The surface we are looking at belongs to ParE, the toxin of a type II toxin-antitoxin system, parDE, from Bacillota. Our nanobody covered a mostly helical patch, where a run of acidic side chains lay beside a hydrophobic stretch. Every structure and every shift in binding described here was computed, and none was measured.

Here is the target: MAYNLIITDRADEMIDEKVNYLLIKFKNQQAASHLLNGISVLYDRMEDNPFQFPDSKDPYLLKRGYKEAYISDMDYKMVFRIDGDDLYVVGLFHDLEDYASKVME

And here is the starting nanobody: QVQLVESGGGLVQPGGSLRLSCAASGFIRILYTMNWYRQVPGQGLEWVTSIDYLGTPDYADSVKGRFTVSRDNPKSTVSLQMNSLKPEDTGVYYCMARHVLRSGEEHWGQGTQVTVSS

Numbering is sequential along each chain, with no antibody scheme. In the binder's CDR1, Arg29 formed a salt bridge with target Asp16, while Ile30 and Leu31 lay against the helices. In CDR2, Tyr53 touched target Leu36, and Leu54 touched target Leu23 and Gln29. In CDR3, Leu101 sat among hydrophobic side chains, while His99 and Arg102 engaged target Asp12.

With the first changes, p.Arg29Tyr/p.Leu54Tyr, in place, the nanobody was predicted to bind far worse than the start. It could not be placed reliably on the target. Losing the charge that paired with target Asp16 may have mattered, but so may the added bulk at binder position 54.

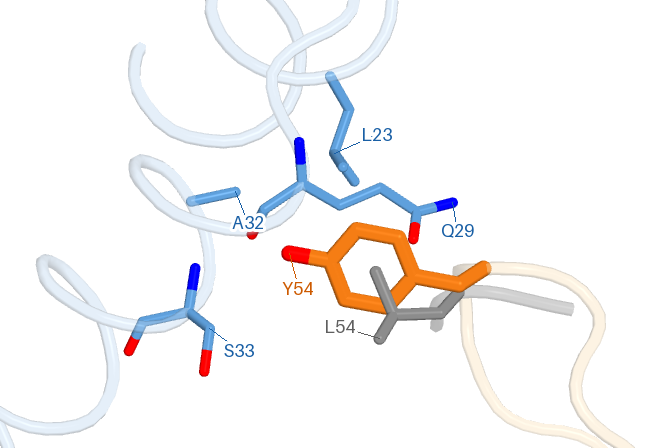
Here p.Leu54Tyr is laid onto the earlier pose, with the old side chain gray, the new one orange, and target Leu23, Gln29, Ala32 and Ser33 blue. Throughout, dashed lines are the polar contacts of just the one model drawn; some don't hold up in repeat predictions, and the text doesn't count them.

Next, p.Leu101Phe made predicted binding little different. The CDR3 ring kept leucine's contacts with target Leu36, Ile39 and Tyr43, and exchanged Ile15 for Ser40. Binder Arg102 gained a hydrogen bond to the backbone of target Thr8, while binder Arg29 lost its salt bridge. Perhaps these effects cancelled, and the starting design stayed.

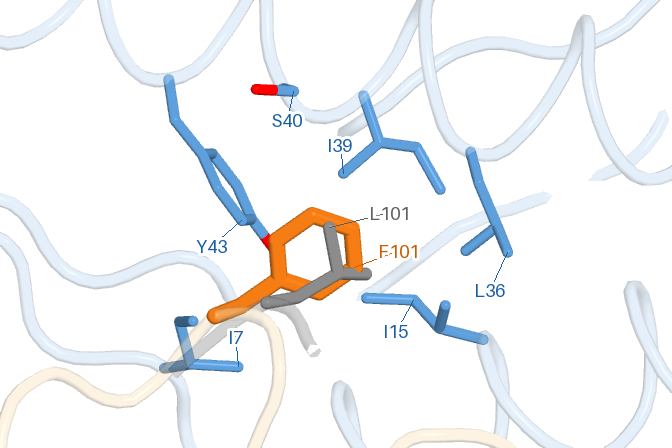
This is p.Leu101Phe beside target Ile15, Leu36, Ile39, Ser40 and Tyr43.

The modelled grip of the p.Leu31Ser/p.Leu54Phe variant loosened greatly, and no dependable pose emerged. Binder Leu31 had rested against target Ile15, Asp16 and Leu36, which a small polar serine would probably cover poorly. Its effect could not be separated from that of the new CDR2 ring.

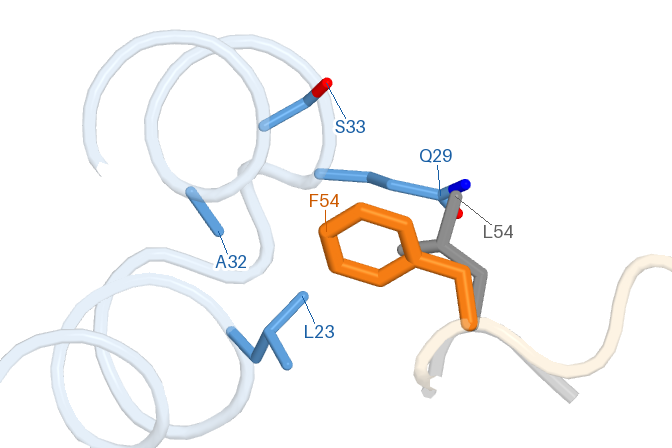
Here is p.Leu54Phe near target Leu23, Gln29, Ala32 and Ser33.

Predicted binding by the p.Ile30Tyr variant surpassed that of the start. In CDR1, isoleucine had touched target Asn20 and Leu23 and hydrogen-bonded through its backbone to target Asp16. Tyrosine kept all that, reached target Val19 and added a hydrogen bond to Asn20. A broad ring with a polar tip seemed to suit this mixed surface, and the change was carried forward.

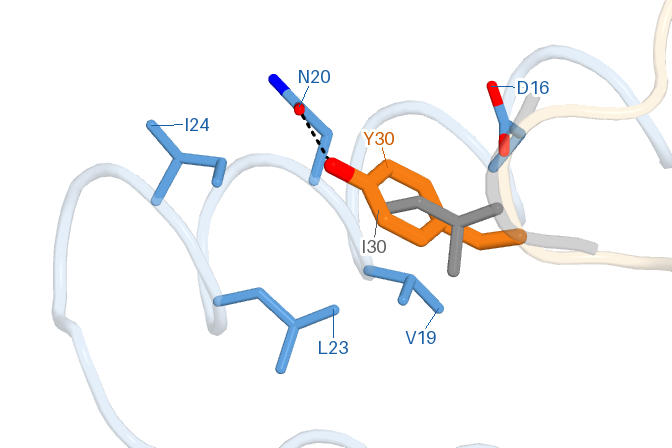
This view shows p.Ile30Tyr with target Asp16, Val19, Asn20 and Leu23.

Applied to that design, p.Leu101Asp/p.Arg102Lys yielded a far looser predicted binder, with no trustworthy placement. Aspartate brought a charge to a position that had faced hydrophobic side chains. Lysine stayed positive but lacked arginine's branched head, which had bridged target Asp9 and Asp12. Either CDR3 change could have been responsible.

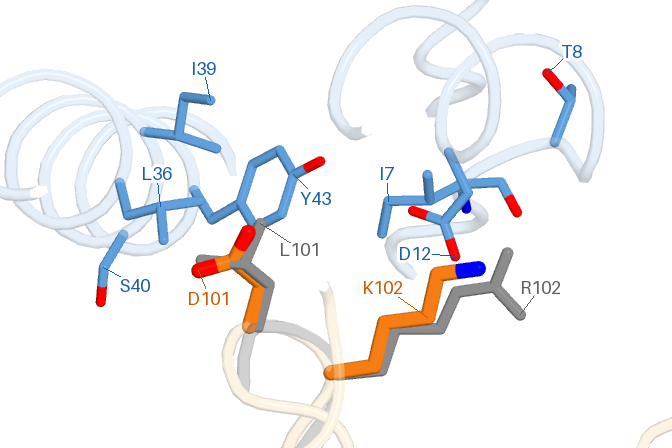
Here p.Leu101Asp/p.Arg102Lys is laid onto the earlier pose, near target Ile7, Asp12, Leu36, Ile39 and Tyr43.

With p.Arg29Ser/p.Tyr30Ile, the nanobody was expected to bind much less tightly than the best design so far. Serine offered target Asp16 a hydrogen bond in place of a salt bridge, and the return to isoleucine removed the hydrogen bond to target Asn20. Both CDR1 losses plausibly contributed.

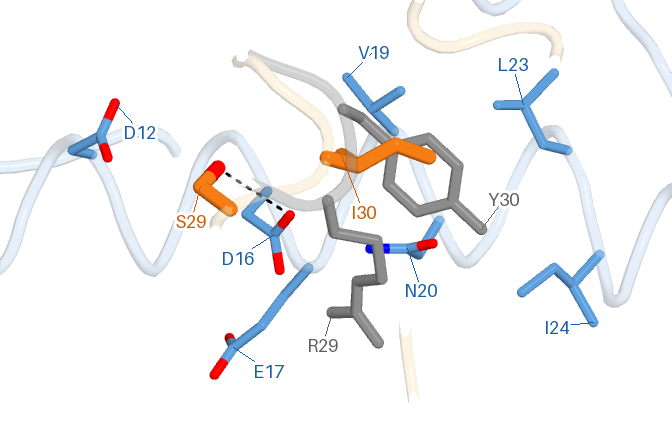
This is p.Arg29Ser/p.Tyr30Ile beside target Asp16, Glu17, Val19, Asn20 and Leu23.

With p.Leu101Phe in place, this time alongside Tyr30, the nanobody was predicted to bind better, and the change was kept. The ring touched target Leu36, Ile39, Ser40 and Tyr43, as leucine had, and gave up Ile15. Binder Arg102 again reached the backbone of target Thr8, but now binder Arg29 kept its salt bridge. That may be why the same change fared differently in this background.

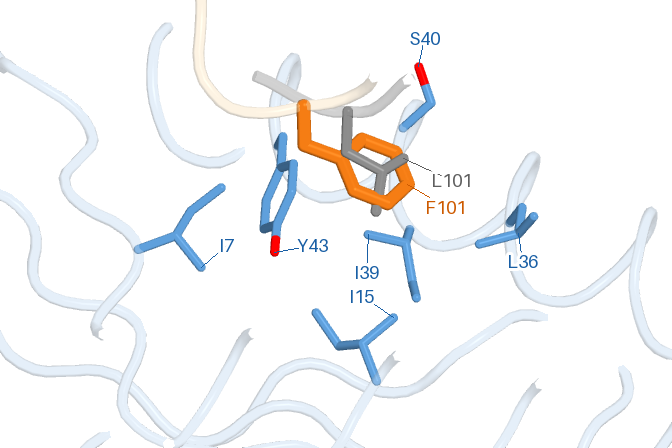
Here p.Leu101Phe appears among target Ile15, Leu36, Ile39, Ser40 and Tyr43.

Then p.Ile28Ser made essentially no difference to computed binding. This CDR1 isoleucine had made no lasting contact, whereas serine hydrogen-bonded to target Asp12 and touched Asp16. Binder Arg102, however, lost its salt bridge to that same Asp12, possibly offsetting the gain. Isoleucine stayed.

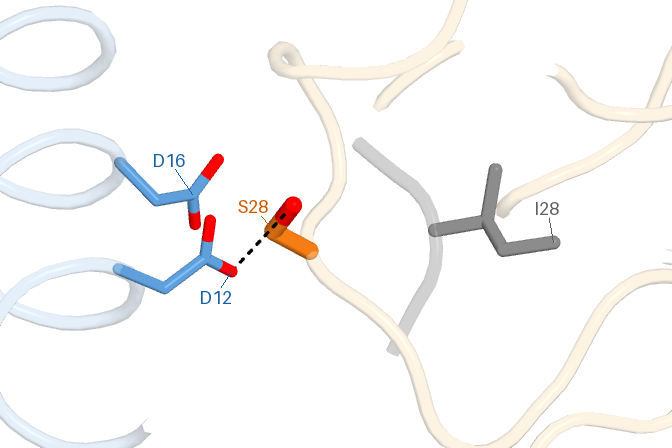
This view shows p.Ile28Ser with target Asp12 and Asp16.

The predicted grip of the p.Tyr30Leu/p.Phe101Leu variant loosened sharply. Binder Leu30 preserved the packing partners but lost the hydrogen bond to target Asn20, and binder Leu101 no longer reached target Ser40 or Tyr43. Binder Arg29 also switched from target Asp16 to Asp12 and Glu13, suggesting that removing both rings had shifted the interface.

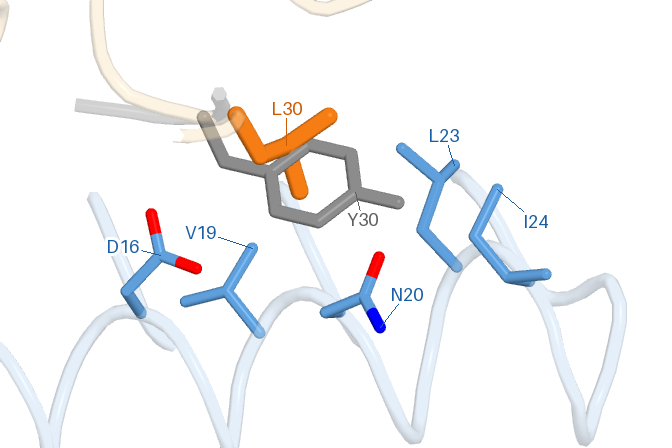
Here is p.Tyr30Leu near target Asp16, Val19, Asn20 and Leu23.

Computed binding by the p.Arg29Leu variant trailed far behind that of the best design so far. In that design, the CDR1 arginine touched target Asn20 and formed salt bridges with Asp16 and Glu17. Leucine could not pair with those acids, and no reliable pose was found. Because this change came alone, it implicated the arginine directly.

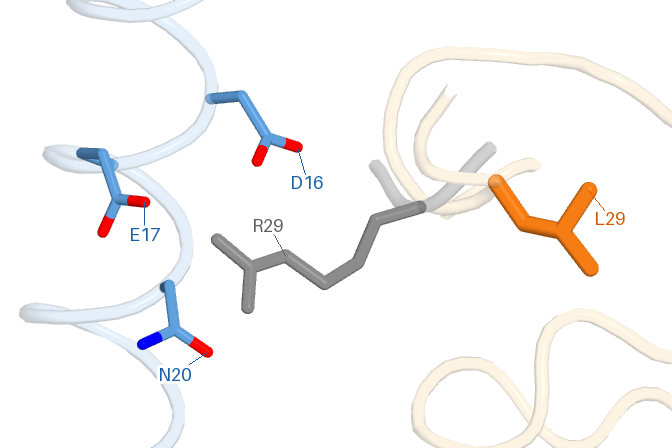
Here p.Arg29Leu is laid onto the earlier pose, beside target Asp16, Glu17 and Asn20.

Applied by itself, p.Arg29Tyr yielded a much looser predicted binder, again without a settled pose. Tyrosine offered bulk and a hydroxyl, yet neither replaced what arginine had given the acidic patch. Positive charge on a long side chain was the likely missing ingredient.

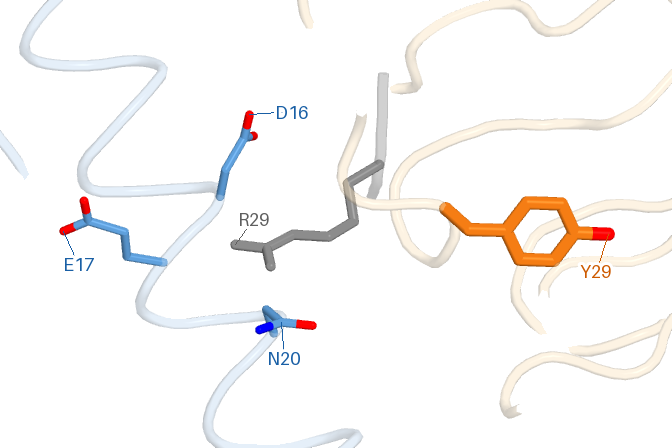
This is p.Arg29Tyr with target Asp16, Glu17 and Asn20.

With p.Tyr53His, the nanobody was expected to bind less tightly. The CDR2 tyrosine had spanned target Val19, Leu23 and Leu36 and hydrogen-bonded to Ser33. Histidine retained only Leu36, so the smaller, more polar ring probably covered too little of this hydrophobic stretch.

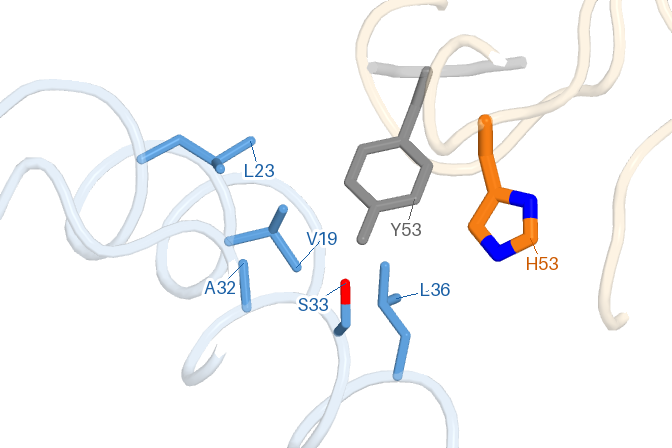
Here p.Tyr53His appears beside target Val19, Leu23, Ser33 and Leu36.

With p.Tyr30Met in place, the nanobody was predicted to bind far worse. Methionine still touched target Val19, Asn20 and Leu23, but the hydrogen bond to Asn20 disappeared, as did the salt bridge from binder Arg29 to target Asp16. Taken with isoleucine and leucine, this suggested that hydrophobic contact alone could not match tyrosine here.

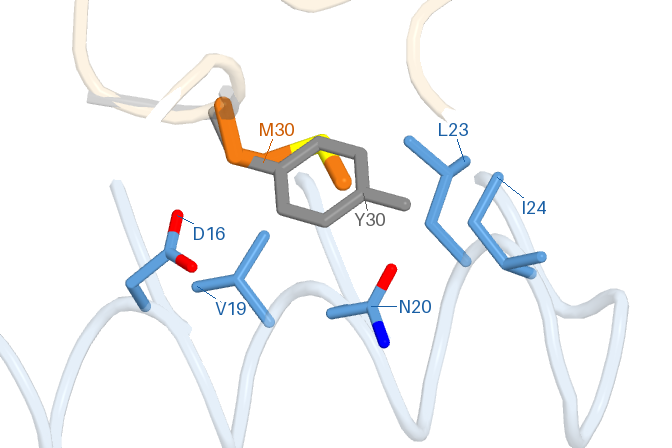
This view shows p.Tyr30Met with target Asp16, Val19, Asn20 and Leu23.

The pair p.Leu31Lys/p.Phe101Trp made modelled binding much weaker. Lysine traded leucine's packing against target Asp12, Ile15 and Asp16 for a salt bridge to Asp12. Tryptophan reached those same residues and left target Ile39 and Ser40, while binder Tyr30 lost its backbone hydrogen bond. The new contacts apparently failed to repay the disturbance, though neither change could be singled out.

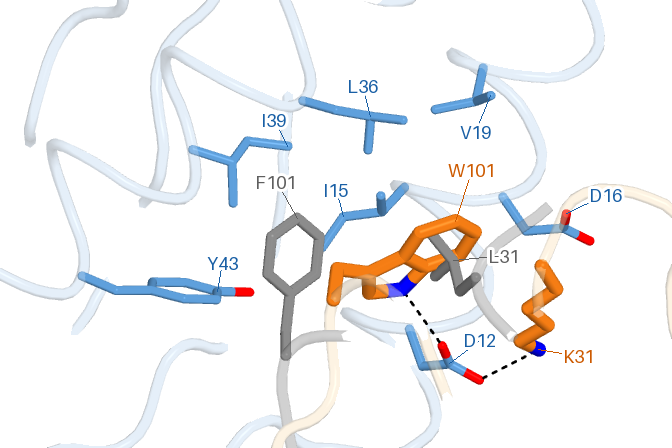
Here is p.Leu31Lys/p.Phe101Trp among target Asp12, Ile15, Asp16, Leu36, Ile39 and Tyr43.

The predicted grip of the p.Asp58Thr/p.Val100Ile variant tightened, and both changes were carried forward. In CDR3, isoleucine reached target Leu36, where the shorter valine had made no persistent contact. Position 58 in CDR2 had no stable target partner before or after. The added hydrophobic contact was a tempting explanation, but no variant isolated it.

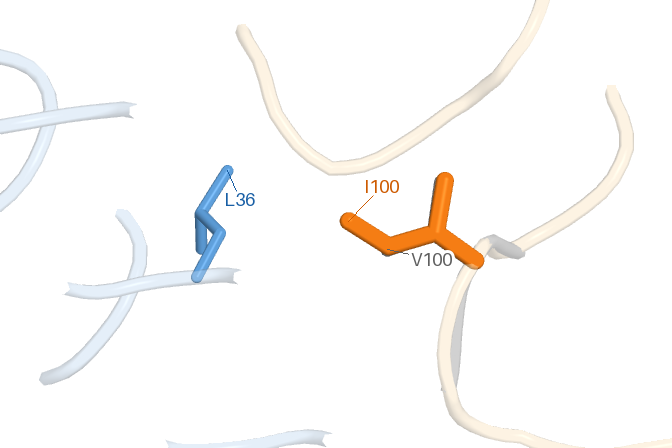
This is p.Val100Ile beside target Leu36.

Predicted binding by the p.Leu31Val variant fell far short of that of the best design so far. The CDR1 leucine had lain across target Asp12, Ile15 and Asp16, whereas valine reached only Ile15. Binder Arg29 gained a hydrogen bond to target Asn20, but that apparently could not make up for the lost reach.

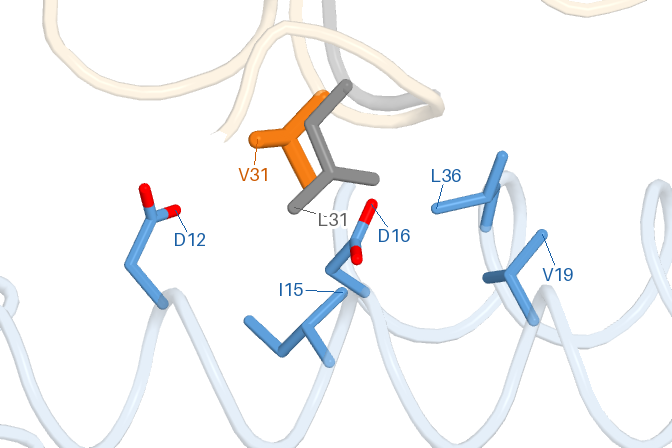
Here p.Leu31Val appears with target Asp12, Ile15, Asp16, Val19 and Leu36.

So the best design overall carried p.Ile30Tyr/p.Asp58Thr/p.Val100Ile/p.Leu101Phe, and it was predicted to bind far better than the start, with a confidently modelled interface.

Here is its sequence: QVQLVESGGGLVQPGGSLRLSCAASGFIRYLYTMNWYRQVPGQGLEWVTSIDYLGTPTYADSVKGRFTVSRDNPKSTVSLQMNSLKPEDTGVYYCMARHIFRSGEEHWGQGTQVTVSS

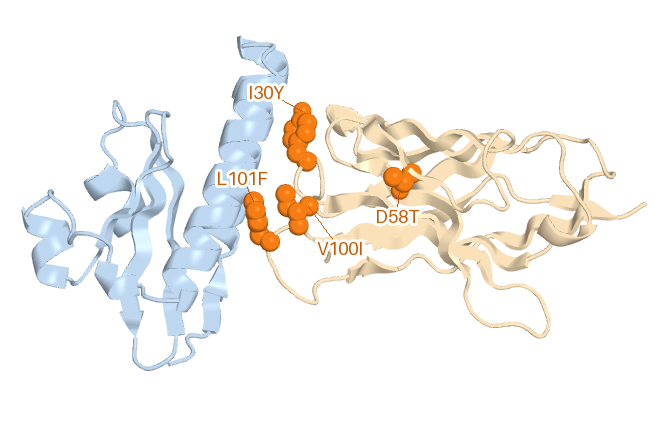
The whole final complex is shown with the target pale blue, the binder pale orange, and side chains that differ from the start as orange spheres.

What, then, did this target want from a binder? Opposite its acids, the predictions favored arginine: binder Arg29 at target Asp16 and, less certainly because it was never changed alone, binder Arg102 at target Asp9 and Asp12. Across the helices, they favored well-fitted rings and hydrophobic side chains on the binder: Tyr30 to pack and hydrogen-bond to target Asn20, Leu31 for its reach, Tyr53 across the hydrophobic stretch, and Phe101 once Tyr30 was present. Binder Thr58 and Ile100 were favored as a pair.

The predictions argued against removing the charge at binder position 29, giving up tyrosine at 30 or 53, or shortening 31. Rings at 54, lysine at 31 or 102, and aspartate or tryptophan at 101 also deserved caution, although each appeared only alongside another change.